Scientist: A histidine on a helix sits where this nanobody meets its target, a DUF1722 domain-containing protein from Lactobacillales.

The target is: MNQREAQQEWARWKYYVMARSQAEYLSLRQLFSGNQWDEEKEKSFVASLQRIQKLPANPKAMRNAYEHVWGYYKKQATSDERATFYQKLTAISETKDEALAYLRYLNEKYPNQYLTDSKLFT

The starting nanobody is: ELQLVESGGGLVQAGGSLTVSCAASGRLDNISEIGWSRQAPGKERELVAVILLGGIPLYADTVKGRFTISRDNAKNTLYLQMNSLKPEDTAMYYCAADLYTDPDSQYWGQGTQVTVSG

Colleague: Every structure and binding effect we discuss is computed, not measured. Numbering runs sequentially along each chain, without an antibody scheme.

Scientist: How does the first trial, L53D in CDR2, change affinity?

Colleague: It is predicted to stay about level. Leucine rests against the target's H68, whereas aspartate forms a salt bridge with its K74. That seems an even trade, and the starting design remains the current lead.

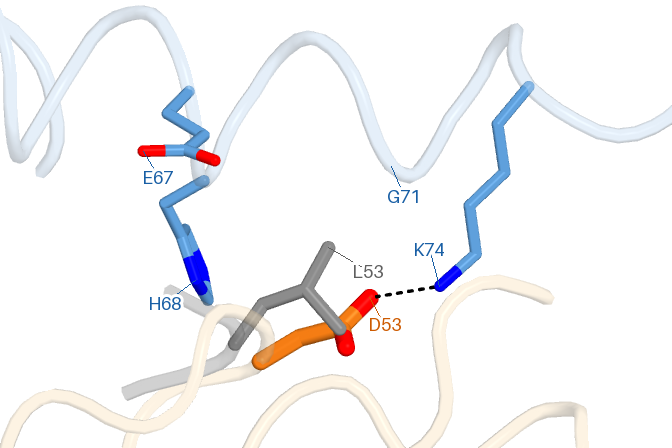
L53D, with the old side chain gray, the new one orange, and target residues E67, H68, G71 and K74 blue. Only one of the repeated predictions is pictured each time, with dashes for its possible hydrogen bonds; the text counts only contacts that most of the models share.

Scientist: Is L58F with D104G harmful or helpful?

Colleague: Harmful, the prediction says. In CDR2, phenylalanine keeps leucine's packing against target Q22, Y25 and L26. In CDR3, glycine gives up aspartate's hydrogen bond and packing with target Y114. That may be the cost, but the binder also shifts, and neither mutation is tested alone.

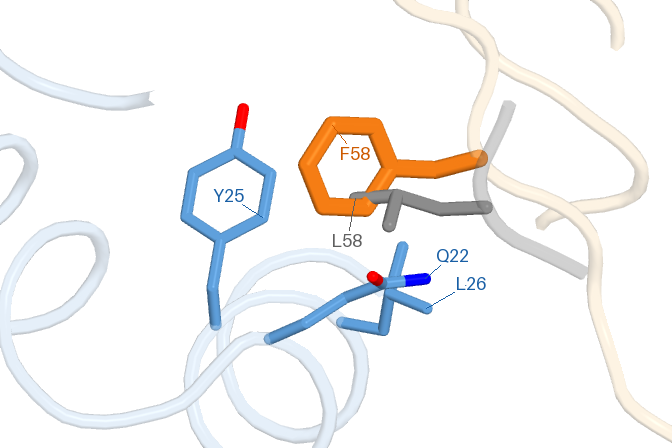
L58F beside target Q22, Y25 and L26.

Scientist: Does P103L in CDR3 reduce affinity?

Colleague: Yes, predicted affinity falls. Leucine still touches target Y114, but the backbone hydrogen bond to target K14 disappears, as does binder D104's bond to Y114. Proline's rigid ring may hold the loop in shape for both.

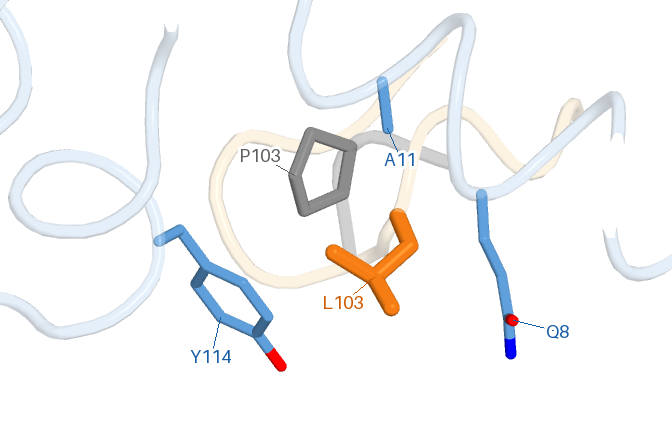
P103L near target Q8, A11 and Y114, with the old binder overlaid on the new pose.

Scientist: Could L58N boost binding?

Colleague: No, modelled binding drops sharply. Leucine spans target Q22, Y25 and L26, while asparagine keeps only L26, and contacts elsewhere loosen. This helical patch seems to prefer a larger, more hydrophobic surface.

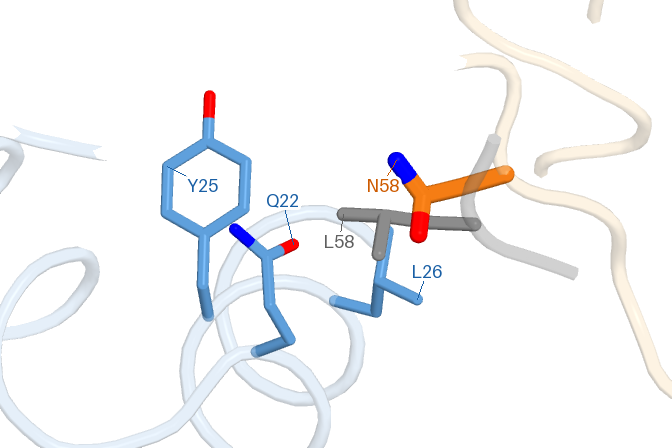
L58N beside target Q22, Y25 and L26.

Scientist: Tell me what E33Y, V50D, D98Q and Q106E do together.

Colleague: They greatly loosen the predicted interaction. Binder E33 in CDR1 and D98 in CDR3 lose their salt bridges to target R29. The new D50 takes over pairing with R29 and bonding to target Y25, while E106 only grazes the target. The binder shifts, so relocating the charge may be a poor substitute, though no single mutation can be blamed.

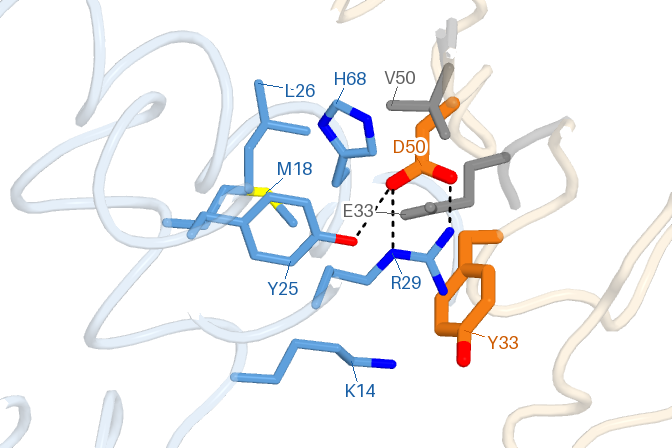
E33Y and V50D among target K14, M18, Y25, L26, R29 and H68.

Scientist: How do G54T, T101S, D102R and Q106L change affinity?

Colleague: They raise predicted affinity, making this the current lead. Threonine gives CDR2 a side chain that meets target N64. In CDR3, positions 101 and 102 have no lasting contact before or after, and 106 still only brushes target R29. Framework E44 gains contacts with the target's G34 and Q36, while binder D98 loses its bridge to R29. The credit belongs to the set.

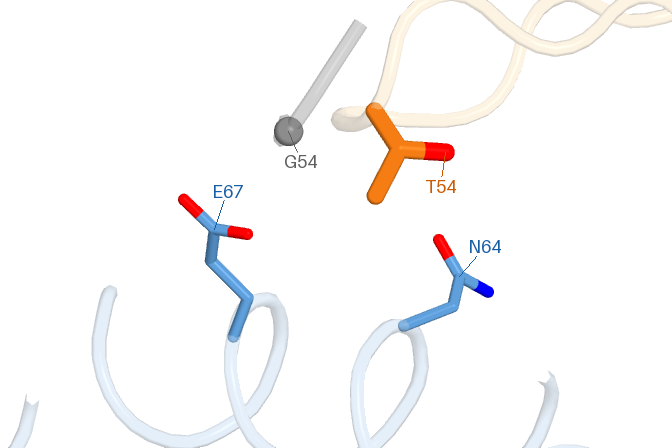
G54T near target N64 and E67.

Scientist: Is a trial of V50P, L58T, P103N and D104K helpful or harmful?

Colleague: Harmful, by the computation. Binder P50 and T58 touch target L26, T58 bonds to target Q22, and K104 leans on target Q8. However, N103 loses proline's backbone bond to target K14. That echoes P103L, although any of these mutations could contribute.

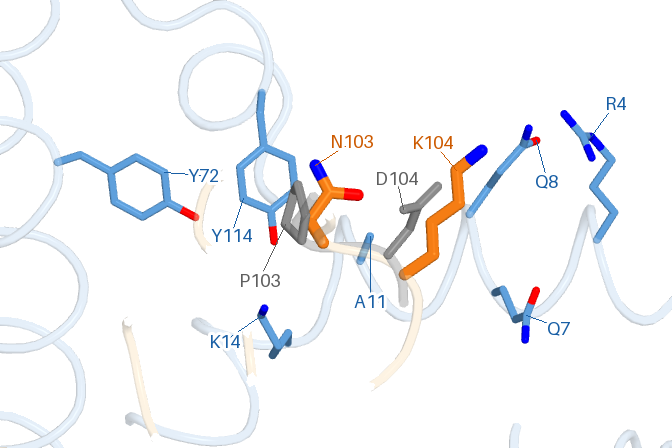
P103N and D104K with target residues including Q8, K14 and Y114.

Scientist: Does L53D reduce affinity when made on the current lead?

Colleague: No, predicted affinity rises greatly, and the mutation is kept. This time aspartate replaces leucine's packing with a hydrogen bond to target H68, and binder I56 and L58 regain contact with target N64 and Y25, respectively. The same mutation was neutral earlier, so its value depends on context, perhaps including the neighbouring T54.

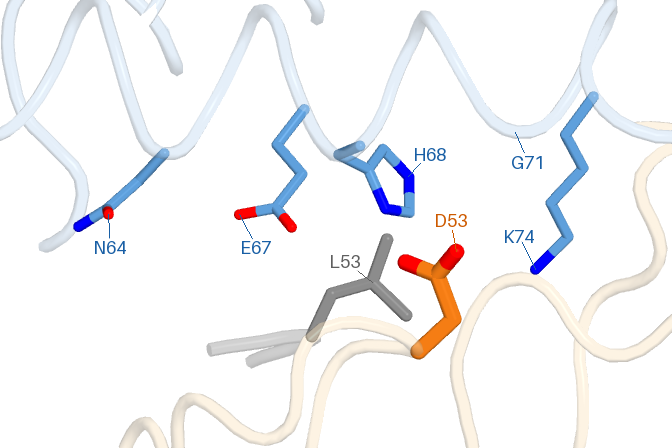
L53D among target N64, E67, H68, G71 and K74.

Scientist: Could D53Q strengthen binding?

Colleague: No, binding is expected to weaken. Glutamine lies against target H68 without the hydrogen bond, and binder Y100 loses its bond to that histidine's backbone. The shorter, charged aspartate apparently fits better.

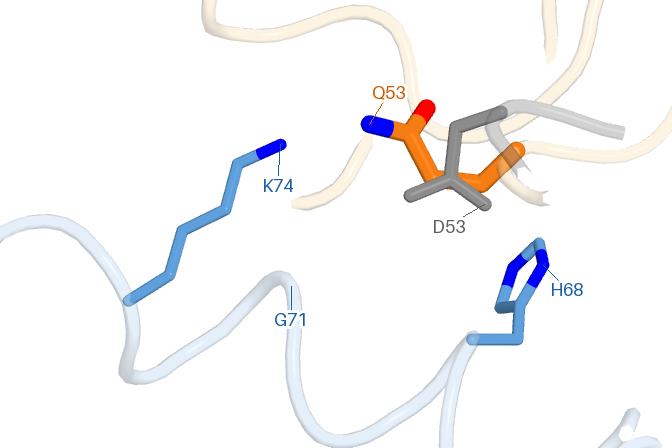
D53Q beside target H68, G71 and K74.

Scientist: What do D53Y, T54V, Y100A and D104T do to the interaction?

Colleague: They loosen it greatly in the prediction. Y53 makes broad contact with target H68, G71 and K74, but V54 loses threonine's contact with H68. A100 gives up tyrosine's hold on H68 and G71, and T104 loses aspartate's links to target K14 and Y114. One well-connected side chain seemingly cannot offset those losses.

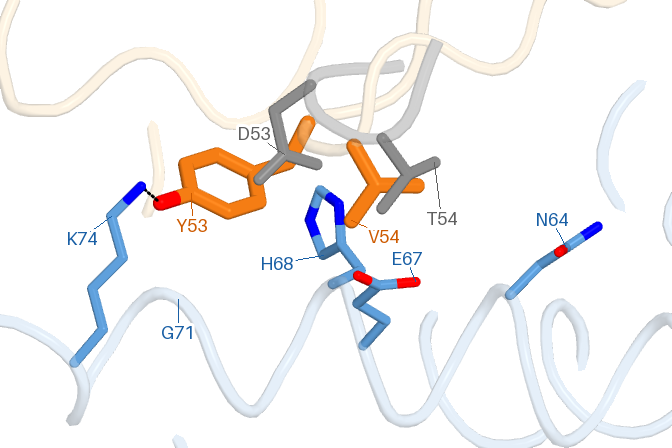
D53Y and T54V among target N64, E67, H68, G71 and K74.

Scientist: How does L52V in CDR2 change affinity?

Colleague: Computed affinity falls steeply. Leucine reaches target M18, while the shorter, branched valine touches target H68 instead. Losing hydrophobic contact with methionine is a plausible cause, but an earlier lead improved while losing that contact, so the size of the drop is not fully explained.

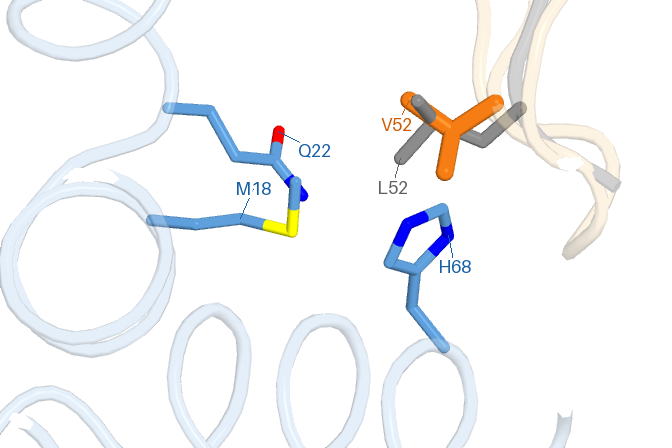
L52V near target M18, Q22 and H68.

Scientist: Is D98E with S105L, both in CDR3, harmful or helpful?

Colleague: Helpful, according to the prediction, and both join the current lead. Glutamate keeps the salt bridge that aspartate by now makes with target K14. Leucine just grazes target R4, where serine had no stable contact. Framework Q39 and R45 gain hydrogen bonds to target N35, so the benefit may be indirect, and we cannot assign it to either mutation.

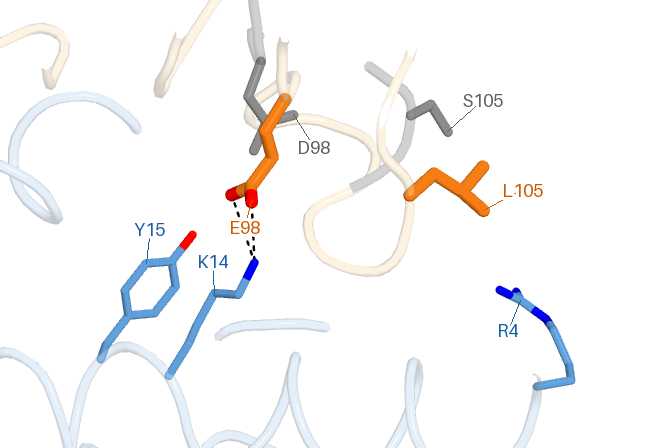
D98E and S105L near target R4, K14 and Y15.

Scientist: Does L106Y in CDR3 reduce affinity?

Colleague: No, predicted affinity holds about steady, and the current lead stays. Leucine rests on target R29. Tyrosine keeps that contact, adds packing with target W10, and hydrogen bonds to W10, K14 and R29. The contacts don't explain why this brings no gain.

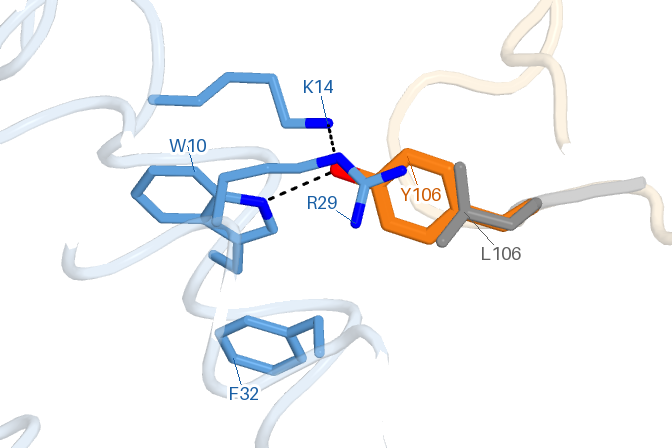
L106Y among target W10, K14, R29 and F32.

Scientist: Could D29Y with S101R boost binding?

Colleague: No, modelled binding stays level, so neither is kept. In CDR1, tyrosine loses aspartate's salt bridge and packing with target K75, while position 101 only skims target Y114 either way. That bridge may be dispensable, unless the arginine compensates.

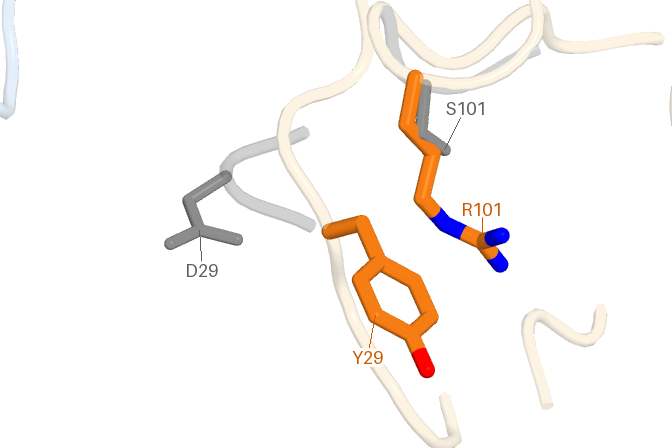
D29Y and S101R, with the old binder overlaid on the new pose and no target residue near enough to draw.

Scientist: Tell me what Y100N in CDR3 does to the interaction.

Colleague: It is predicted to loosen it. Tyrosine lies across target H68, G71 and Y72, with hydrogen bonds to H68 and Y72. Asparagine retains only packing with Y72, and binder D53 loses a salt bridge it has acquired with target K74. The ring's breadth and reach probably matter.

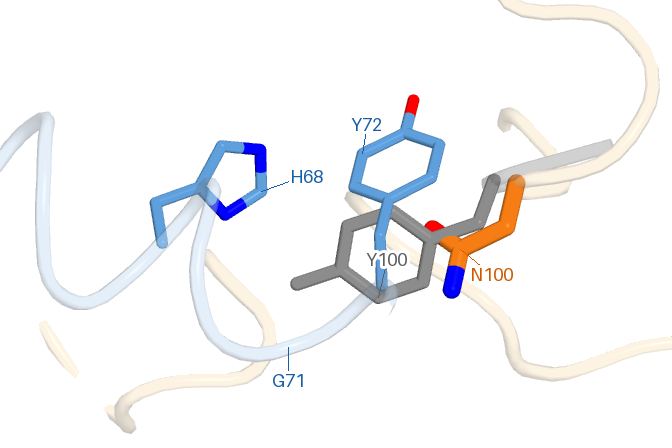
Y100N beside target H68, G71 and Y72.

Scientist: How does a trial of L58Y, R102G, L105I and L106Y change affinity?

Colleague: Predicted affinity is about unchanged, and none is carried forward. Y58 covers target Q22, Y25 and L26 as leucine does. Glycine removes arginine's contacts with target Y114, but also a positive charge close to target R4. I105 loses a faint contact with R4, and Y106 eases away from target R29. Gains and losses may cancel.

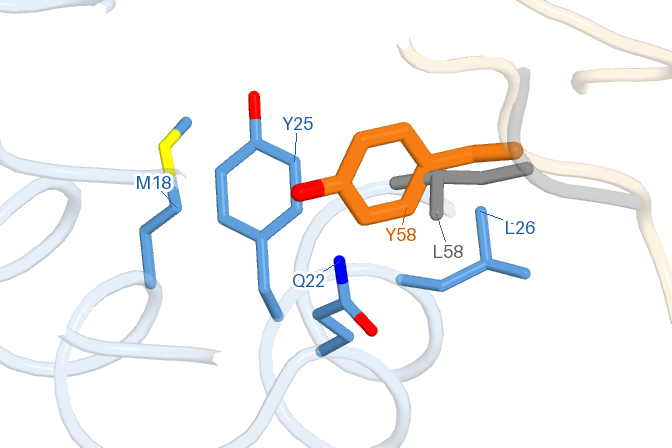
L58Y among target M18, Q22, Y25 and L26.

Scientist: Which design is best overall?

Colleague: The one carrying L53D, G54T, D98E, T101S, D102R, S105L and Q106L. It is predicted to bind far better than the start, with a confidently modelled interface.

Its sequence is: ELQLVESGGGLVQAGGSLTVSCAASGRLDNISEIGWSRQAPGKERELVAVILDTGIPLYADTVKGRFTISRDNAKNTLYLQMNSLKPEDTAMYYCAAELYSRPDLLYWGQGTQVTVSG

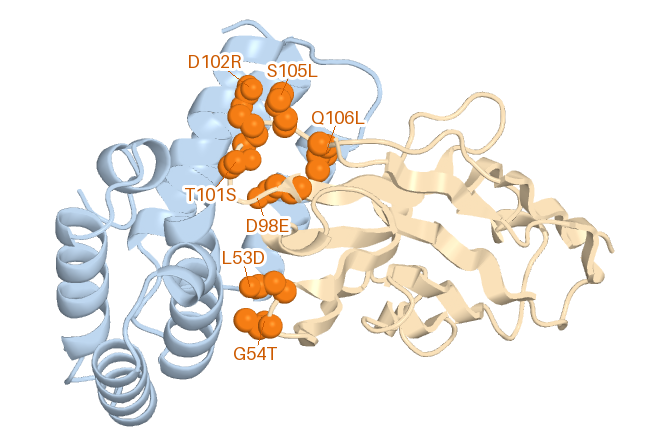
The final complex, with the target pale blue, the binder pale orange, and side chains that differ from the start as orange spheres.

Scientist: So what does this target want from a binder?

Colleague: Around target H68, the predictions favor tyrosine at binder position 100 and, in the later designs, aspartate at 53. They favor leucine at 52, beside target M18, and a sizeable hydrophobic side chain at 58, across target Q22, Y25 and L26. The preferred design also has acidic residues at 33 and 98 facing target R29 and K14, and keeps P103 and D104 against target Y114. Its framework holds the target loop around N35.

The predictions argue against shrinking 52 or 100, putting a small polar residue at 58, or replacing P103. Removing the acid at 33 or 104 also looks risky, though that evidence comes only from combined mutations. Extra contacts alone, as with tyrosine at 106, do not guarantee better predicted binding.